Biochemist: An arginine juts from a helix at this site on the ADF-H domain of Aedes aegypti twinfilin. The target sequence is: QTGIKANAELLKFFGKCKDGKTRVLKVSIENEELALVDHKAVKKDWEKDYDALVKPLVEDDVPCYILYRLDYKIPTGYAWLLLSWVPEAATVRQKMLYASTKATLKLEFGSSNIKEEINATTKEETTLKGYQKHKI

The binder is an antibody Fv, starting as: VH: QVELVQSGAEVKKPGESLKISCKGSGYSFTIVIVGWVRQAPGKGLEWMGIILMVSSYTRYSPSFQGQVTISADKSISTAYLQWSSLKASDTAMYYCARDSENTDSAAFFYWGQGTLVTVSS VL: DIALTQPASVSGSPGQSITISCTGTSSDVFDKGYFSWYQQHPGKAPKLMIYENSKRPSGVSNRFSGSKSGNTASLTISGLQAEDEADYYCSSIDTKTFLMVFGGGTKLTVL

Backbone model:
């Protein structure tokens, strides 16, 4: 366990976001906690939503986690993608911080709900094309 | 005004346990990387491992994996290096060091004064 | 497997320039990693002389300079002085695995 955990707001939202209305949420490490930064509702199917909703959430040189709901179902609800954005330009400390906290994020969100995972270091890897390339 | 103060010198016998400390002061100690370095008498420096204080995430040099435990108590800005059973070959100077908050790399700007550990019958 | 190789010793006369080399075994260390150099006088803790390949911390003389070419980092000391006599260690971290390493150290003798 890394010692960094989701704050109360994020934990509450983890439960709420599985109600079928949330497409994506952005999580970062702030004040030594995992914190909800932003979220967006479902608009279209997951492929059509992807670039439109993910691209504004990915900031140059600023690490974050993105949880993205895929539309296929699993026994525990919908399947989710965890996109871990840790750019090449991030400091060693930031890289260690996000590498060390990912397991806690997965556990607190629900490891069984996360069926796909991408570790992105370039902006291309954060796009739908990048997702499709990862699947091959 | 960053300072790292290590616990005092130790004289131990083989088989005894030991936990030495490195207490930091200064701004934002919880977000730094602390490393432990061994220097056996007359020998060079060896990284033993590092810990990211805020998350307690550790990485050990392969030579030291399973040989020591690196830990932290971020509430008192202290990192630890611990042996469950000392050997005579553990006789060495042990330094702690930490990085600077604003660098792109784990370059260690601040060093403790060292803790001499002597293990002899 | 990350290792850094340094010469065991170098020597120079006062006023000369000398260079200490440090060669890494892994391209990952050199692509995304940074080299640091530490000076250690007998009985003292190491002191950071160069970080991020070529940067000097505040308070380090501009006689010390660092560079990197390919898989080799270099520390150059110009205008060699008696107080420069010390052991010098290069160090780096693999930013993918977070494994750290020191070179074996170089003893600089000023004759």
């Amino acid at each position: 366990q890394t010692g960094i955990k989701a704050n109360a707001e994020l934990l509450k939202f983890f439960g709420k976001c599985k109600d079928g209305k949330t497409r994506v949420l952005k999580v970062s490490i702030e004040n030594e906690e995992l914190a909800l930064v932003d979220h967006k509702a479902v608009k279209k199917d997951w492929e059509k939503d992807y670039d439109a909703l993910v691209k504004p959430l990915v900031e140059d040189d600023v690490p974050c986690y993105i949880l993205y709901r895929l539309d296929y179902k699993i026994p525990t609800g919908y399947a989710w993608l965890l996109l871990s954005w840790v750019p090449e330009a991030a400091t060693v400390r930031q890289k260690m911080l996000y590498a060390s906290t990912k397991a806690t994020l997965k556990l607190e969100f629900g490891s069984s709900n996360i069926k796909e995972e991408i570790n992105a270091t370039t902006k291309e890897e954060t796009t739908l094309k990048g997702y499709q390339k990862h699947k091959i | 005004q960053v300072e790292l103060v290590q616990s005092g010198a130790e004289v131990k016998k083989p088989g005894e346990s030991l936990k030495i400390s490195c207490k930091g002061s200064g701004y934002s100690f919880t977000i730094v990387i602390v490393g432990w370095v061994r220097q056996a008498p007359g020998k060079g420096l060896e990284w033993m491992g590092i810990i990211l204080m805020v998350s307690s995430y550790t990485r050990y040099s392969p030579s030291f994996q399973g040989q020591v435990t690196i830990s932290a108590d971020k509430s008192i800005s202290t990192a630890y290096l611990q042996w469950s059973s000392l050997k005579a070959s553990d006789t060495a100077m042990y330094y702690c060091a930490r990085d600077s908050e604003n660098t792109d790399s784990a370059a260690f700007f601040y060093w403790g004064q060292g803790t001499l550990v002597t293990v002899s019958s | 497997d990350i290792a850094l190789t340094q010469p065991a010793s170098v020597s120079g006369s006062p006023g000369q320039s000398i260079t200490i080399s440090c060669t890494g075994t892994s391209s990952d260390v050199f692509d995304k990693g940074y080299f640091s150099w530490y000076q250690q006088h007998p009985g003292k803790a190491p002191k950071l002389m160069i970080y991020e390949n070529s940067k000097r911390p505040s308070g380090v003389s501009n006689r010390f300079s660092g560079s990197k070419s390919g898989n080799t980092a270099s520390l150059t000391i110009s205008g060699l002085q008696a107080e420069d006599e010390a052991d010098y260690y290069c160090s780096s971290i693999d930013t993918k695995t977070f494994l750290m390493v020191f070179g074996g150290g170089t003893k600089l003798t000023v004759l």

What surrounds that arginine?

Structural biologist: It is Arg93, numbering sequentially along each chain, and it forms a salt bridge with VH Asp99. Nearby, target Met96 lies against VH Ile33, Ile50, Leu52 and Tyr57 and VL Phe98. All structures and binding changes here are computed, with none measured.

Biochemist: What does VH p.Asp104Arg do in the first round?

Structural biologist: The CDR-H3 aspartate only grazes target Thr91 and Val92. The substitution is predicted to boost binding and enters the parent sequence, our running best. Arginine rests against target Ala89, while target Val92 gains a backbone-to-backbone hydrogen bond with VH Thr103 and packing from VH Ile33. The loop probably settles better, although target Arg93 loses a bond to the VH Glu101 backbone and now has the positive VH Arg98 nearby.

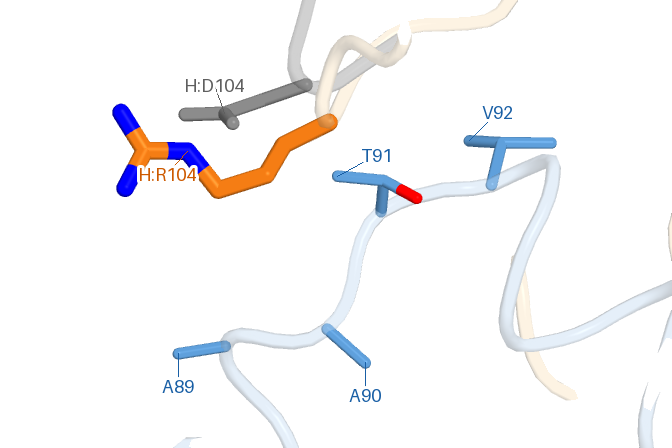
VH p.Asp104Arg is shown with the old side chain gray, the new one orange, and target Ala89, Ala90, Thr91 and Val92 blue. Only one of the repeated predictions is pictured each time, with dashes for its possible hydrogen bonds; the discussion ignores those that don't recur across predictions.

Biochemist: And VL p.Ile93Phe?

Structural biologist: This CDR-L3 isoleucine leans on target Val92. Phenylalanine is predicted to boost binding, so it is kept. It meets the same valine, and its broader surface may cover that nonpolar side chain better, outweighing the hydrogen bond and packing that VL Thr95 loses with target Lys95.

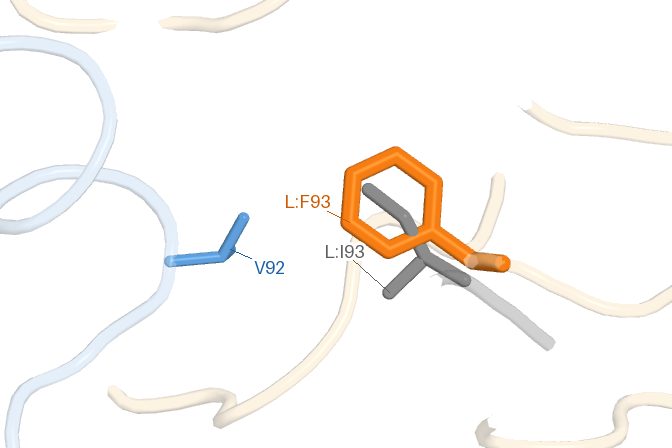
VL p.Ile93Phe is shown beside target Val92.

Biochemist: What about shortening an acid with VH p.Glu101Asp?

Structural biologist: The CDR-H3 glutamate just brushes target Arg93. Predicted binding holds steady, and the parent sequence stands. Aspartate lies against that arginine and forms a salt bridge, but the cost of stripping water from the charges may cancel the gain.

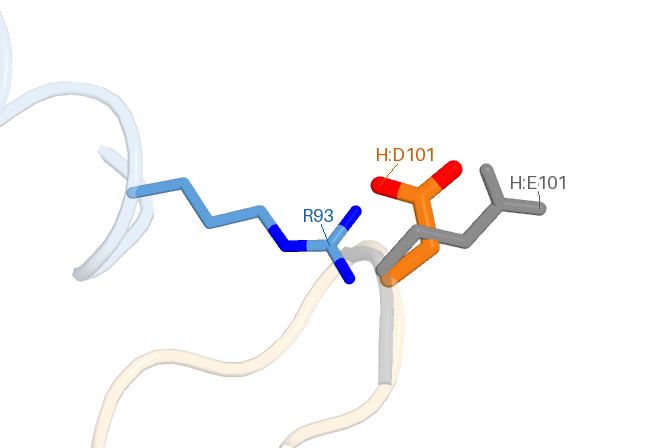
VH p.Glu101Asp is shown beside target Arg93.

Biochemist: How do VH p.Arg104Pro and VL p.Thr95Ser fare together?

Structural biologist: In the current parent sequence, the arginine lightly touches target Val92, and the threonine target Lys95. The pair is predicted to diminish binding and is dropped. That is despite serine hydrogen-bonding to Lys95 and VH Glu101 settling against target Arg93. Proline skims target Ala90, Thr91 and Val92 and may constrain CDR-H3 awkwardly, but neither substitution is tested alone.

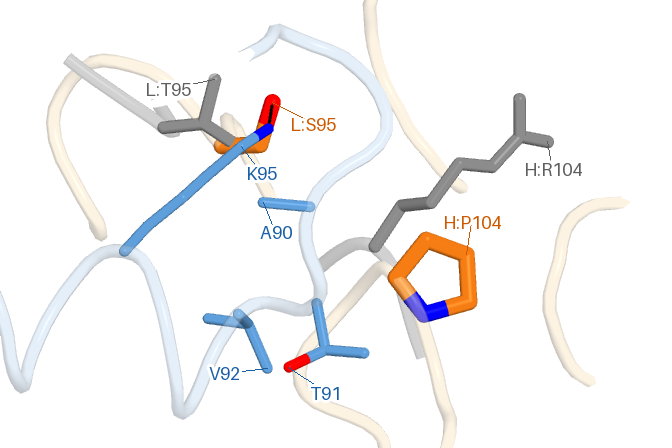
VH p.Arg104Pro and VL p.Thr95Ser appear with target Ala90, Thr91, Val92 and Lys95.

Biochemist: What happens with VH p.Ile31Asn and VH p.Ser55Asn?

Structural biologist: The CDR-H1 isoleucine hydrogen-bonds through its backbone to target Arg93, and the CDR-H2 serine bonds to target Ser100. Together the substitutions are predicted to boost binding, and both are carried forward. Those bonds persist, and VH Asn55 also reaches target Thr2 and Ile4, though VH Thr30 loses its bond to target Glu32. The longer polar side chain at 55 may help, but the credit belongs to the pair.

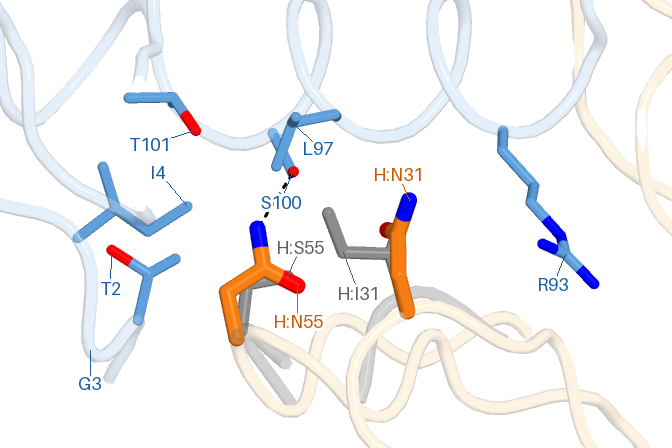
VH p.Ile31Asn and p.Ser55Asn appear with target residues including Thr2, Ile4, Arg93 and Ser100.

Biochemist: What does VH p.Arg98Tyr change?

Structural biologist: This arginine, at the base of CDR-H3, puts its positive charge near target Arg93. Replacing it with tyrosine is predicted to diminish binding, so arginine stays. Tyrosine finds no lasting target contact, and VH Val32, Ile33 and Asn55 lose their packing with target Arg93, Val92 and Ile4, respectively. The rigid ring may disturb neighboring loops enough to outweigh any relief from repulsion.

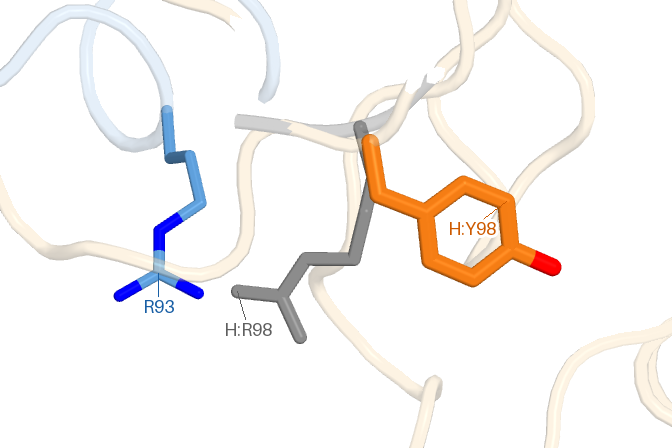
VH p.Arg98Tyr is shown with target Arg93.

Biochemist: And VL p.Asp31Tyr with VL p.Gly33Phe?

Structural biologist: Neither CDR-L1 residue consistently touches the target. Binding is predicted to stay about level, and neither substitution is kept. The rings make no stable contact either, presumably because they sit too far away.

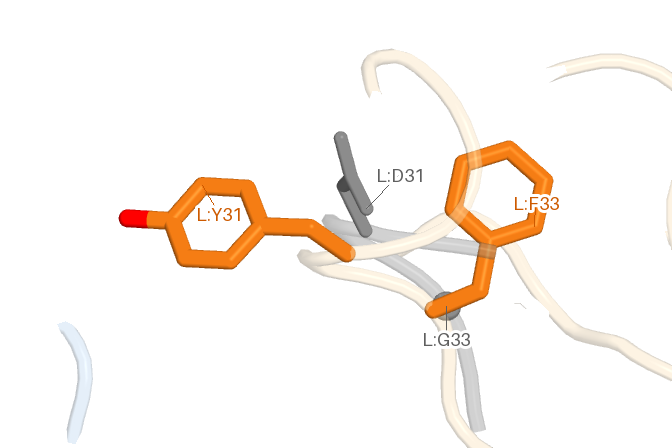
VL p.Asp31Tyr and p.Gly33Phe are shown with no target residue close enough to draw.

Biochemist: What comes of VH p.Thr103Gln?

Structural biologist: The threonine's backbone hydrogen-bonds to that of target Val92. This round leaves predicted binding much the same, so threonine remains. Glutamine preserves the bond, as one might expect when only main-chain atoms take part.

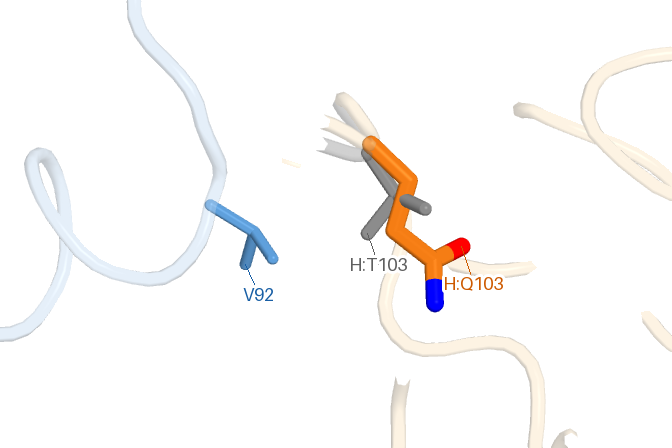
VH p.Thr103Gln is shown beside target Val92.

Biochemist: How about VH p.Asp99Tyr with VH p.Thr103Leu?

Structural biologist: The aspartate supplies the salt bridge to target Arg93, and the threonine that same backbone bond. The combination is predicted to diminish binding and is set aside. Leucine keeps the backbone bond, but tyrosine has no steady target partner. VH Asn31 and Glu101 gain contacts with Arg93, while VH Val32 loses its own and VH Asn55 leaves target Thr2 and Ile4. The missing salt bridge is the likeliest cause, though this round cannot isolate it.

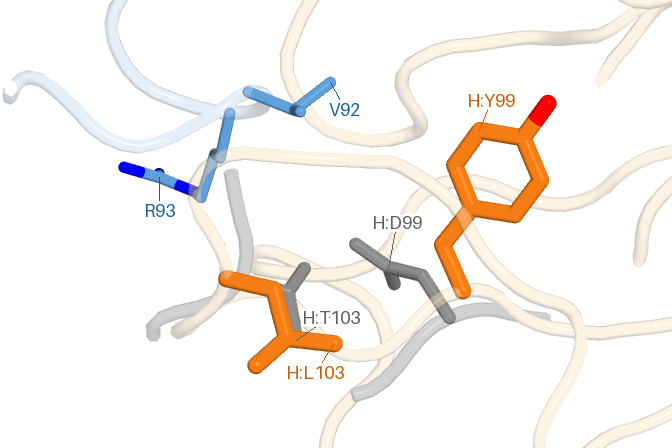
VH p.Asp99Tyr and p.Thr103Leu appear with target Val92 and Arg93.

Biochemist: And VH p.Asp99Gln alone?

Structural biologist: Again the starting point is the aspartate paired with target Arg93. Glutamine is predicted to diminish binding sharply and is rejected. It merely grazes target Val92, the salt bridge disappears, and packing is lost between VH Val32 and Arg93 and between VH Asn55 and target Ile4. A neutral amide apparently cannot replace the carboxylate that holds the arginine.

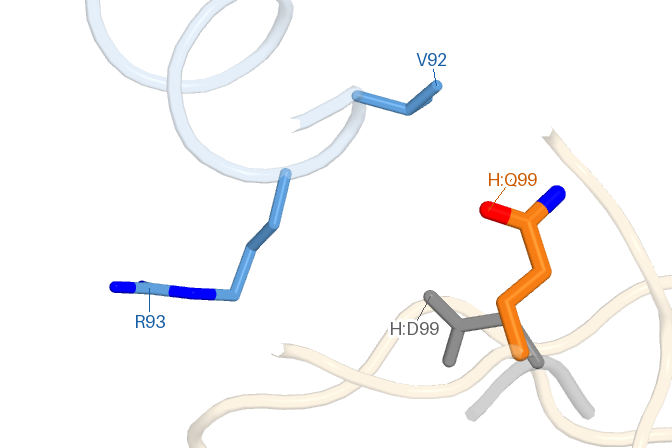
VH p.Asp99Gln is shown with target Val92 and Arg93.

Biochemist: What about VH p.Asn102Asp?

Structural biologist: This CDR-H3 asparagine makes glancing contact with target Thr91. No appreciable change in binding is predicted, and the parent sequence stands. Aspartate touches Thr91 just as lightly, so its charge seems to find no partner.

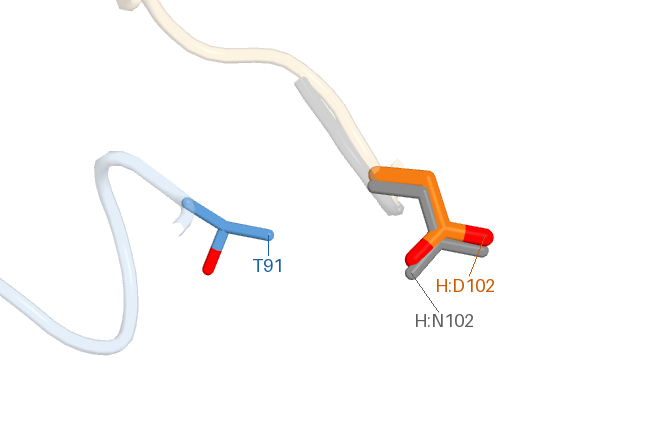
VH p.Asn102Asp is shown beside target Thr91.

Biochemist: What does VL p.Asp31Tyr do by itself?

Structural biologist: The aspartate has no persistent target contact. Predicted binding is essentially unchanged, so it stays. Tyrosine also fails to engage, again suggesting that this position lies outside the interface.

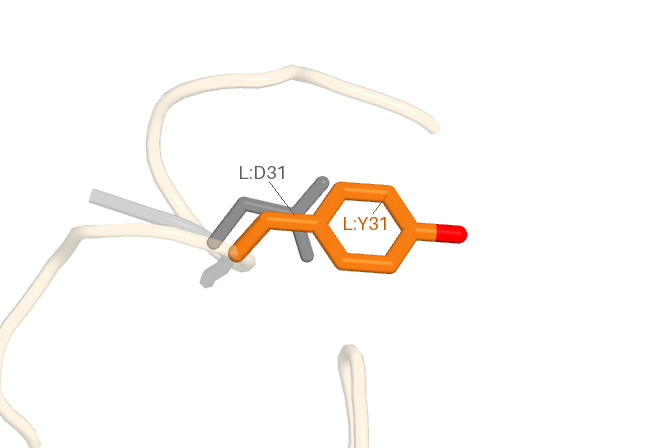
VL p.Asp31Tyr is shown with no target residue near enough to draw.

Biochemist: And VH p.Leu52Lys?

Structural biologist: This CDR-H2 leucine nestles against target Met96 and Leu97. The substitution is predicted to diminish binding greatly, and leucine is retained. Lysine still meets both and reaches target Arg93, probably burying a charge on a nonpolar patch beside another positive residue. VH Val32 and Asn55 lose packing, and new contacts from VH Thr30 to target Glu32 and VH Lys74 to target Gln1 evidently do not compensate.

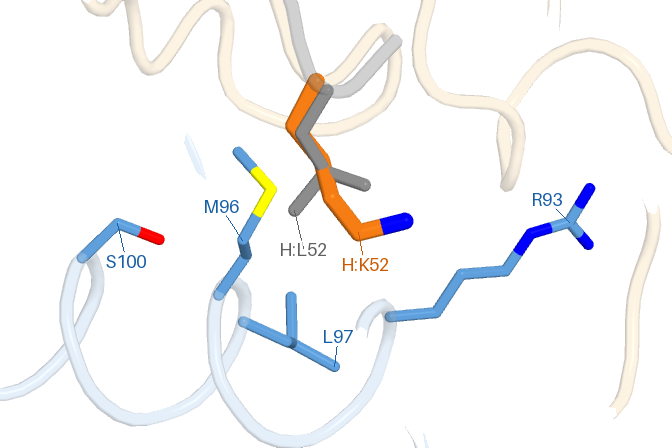
VH p.Leu52Lys appears with target Arg93, Met96, Leu97 and Ser100.

Biochemist: How do VH p.Asn31Tyr and VH p.Asn102Leu compare with the parent sequence?

Structural biologist: The first asparagine bonds through its backbone to target Arg93, and the second brushes target Thr91. Predicted binding is comparable, so neither substitution is adopted. Both contacts survive, and tyrosine adds packing against target Leu97 and a hydrogen bond to the backbone of target Glu32. Packing lost by VH Val32 and Asn55 may offset those gains.

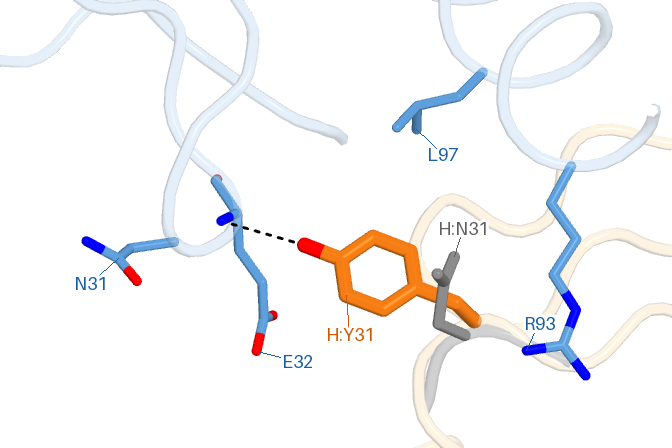
VH p.Asn31Tyr appears with the target's own Asn31, Glu32, Arg93 and Leu97.

Biochemist: What about VH p.Asn31Gln with VH p.Arg98Gln?

Structural biologist: Both original residues are close to target Arg93, one offering a backbone bond and the other a like charge. The pair is predicted to leave binding about where it is and is not kept. The backbone bond remains, while VH Gln98 has no stable target contact. Unless the substitutions offset each other, that repulsion probably costs little.

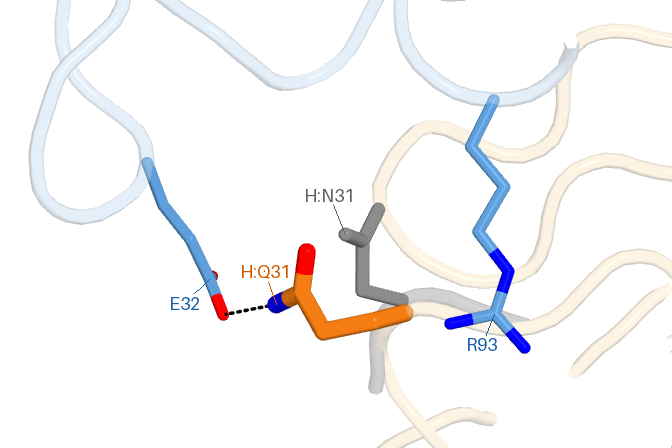
VH p.Asn31Gln is shown with target Glu32 and Arg93.

Biochemist: And VH p.Asn31Phe?

Structural biologist: The asparagine contributes its backbone bond to target Arg93. Predicted binding hardly moves, and the parent sequence is retained. Phenylalanine keeps the bond and lies against target Glu32 and Leu97, but VH Val32 parts from Arg93 and VH Asn55 from target Ile4. It looks like an even trade.

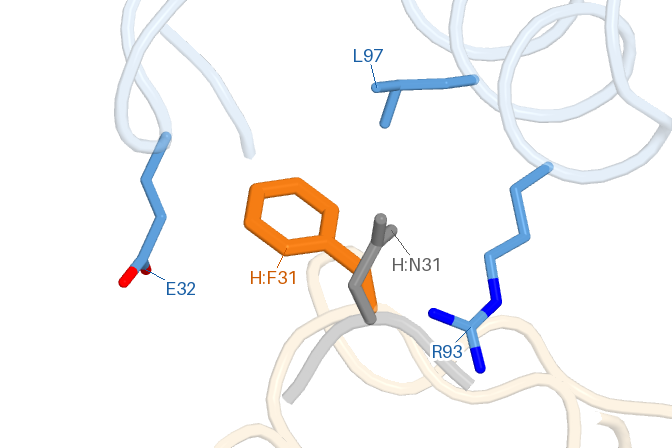
VH p.Asn31Phe appears with target Glu32, Arg93 and Leu97.

Biochemist: Which design ranks best overall?

Structural biologist: The one combining VH p.Ile31Asn, p.Ser55Asn and p.Asp104Arg with VL p.Ile93Phe. That set is predicted to boost binding greatly over the start, and its interface is modelled with confidence. Its sequence is: VH: QVELVQSGAEVKKPGESLKISCKGSGYSFTNVIVGWVRQAPGKGLEWMGIILMVNSYTRYSPSFQGQVTISADKSISTAYLQWSSLKASDTAMYYCARDSENTRSAAFFYWGQGTLVTVSS VL: DIALTQPASVSGSPGQSITISCTGTSSDVFDKGYFSWYQQHPGKAPKLMIYENSKRPSGVSNRFSGSKSGNTASLTISGLQAEDEADYYCSSFDTKTFLMVFGGGTKLTVL

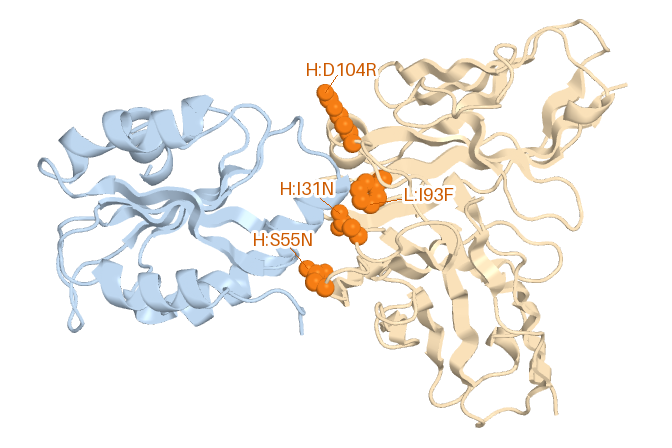
The whole final complex shows the target in pale blue and the binder in pale orange, with side chains that differ from the start as orange spheres.

Biochemist: So what does this target want from a binder?

Structural biologist: The predictions favor an aspartate at VH 99 to pair with target Arg93, and a nonpolar side chain such as leucine at VH 52 against target Met96 and Leu97. VH Ile33, Ile50 and Tyr57 and VL Phe98 complete the cover over Met96, though none is varied here. Around target Val92, the predictions favor phenylalanine at VL 93 and arginine at VH 104, with the VH 103 backbone making a bond that survives different side chains. Asparagines at VH 31 and 55 are favored as a pair, although position 31 accepts amides and aromatic rings alike.

They argue against losing the acid at VH 99, putting lysine at VH 52 or tyrosine at VH 98, and combining proline at VH 104 with serine at VL 95. Aromatic rings at VL 31 and 33 bring no predicted gain, and neither does a second salt bridge to target Arg93.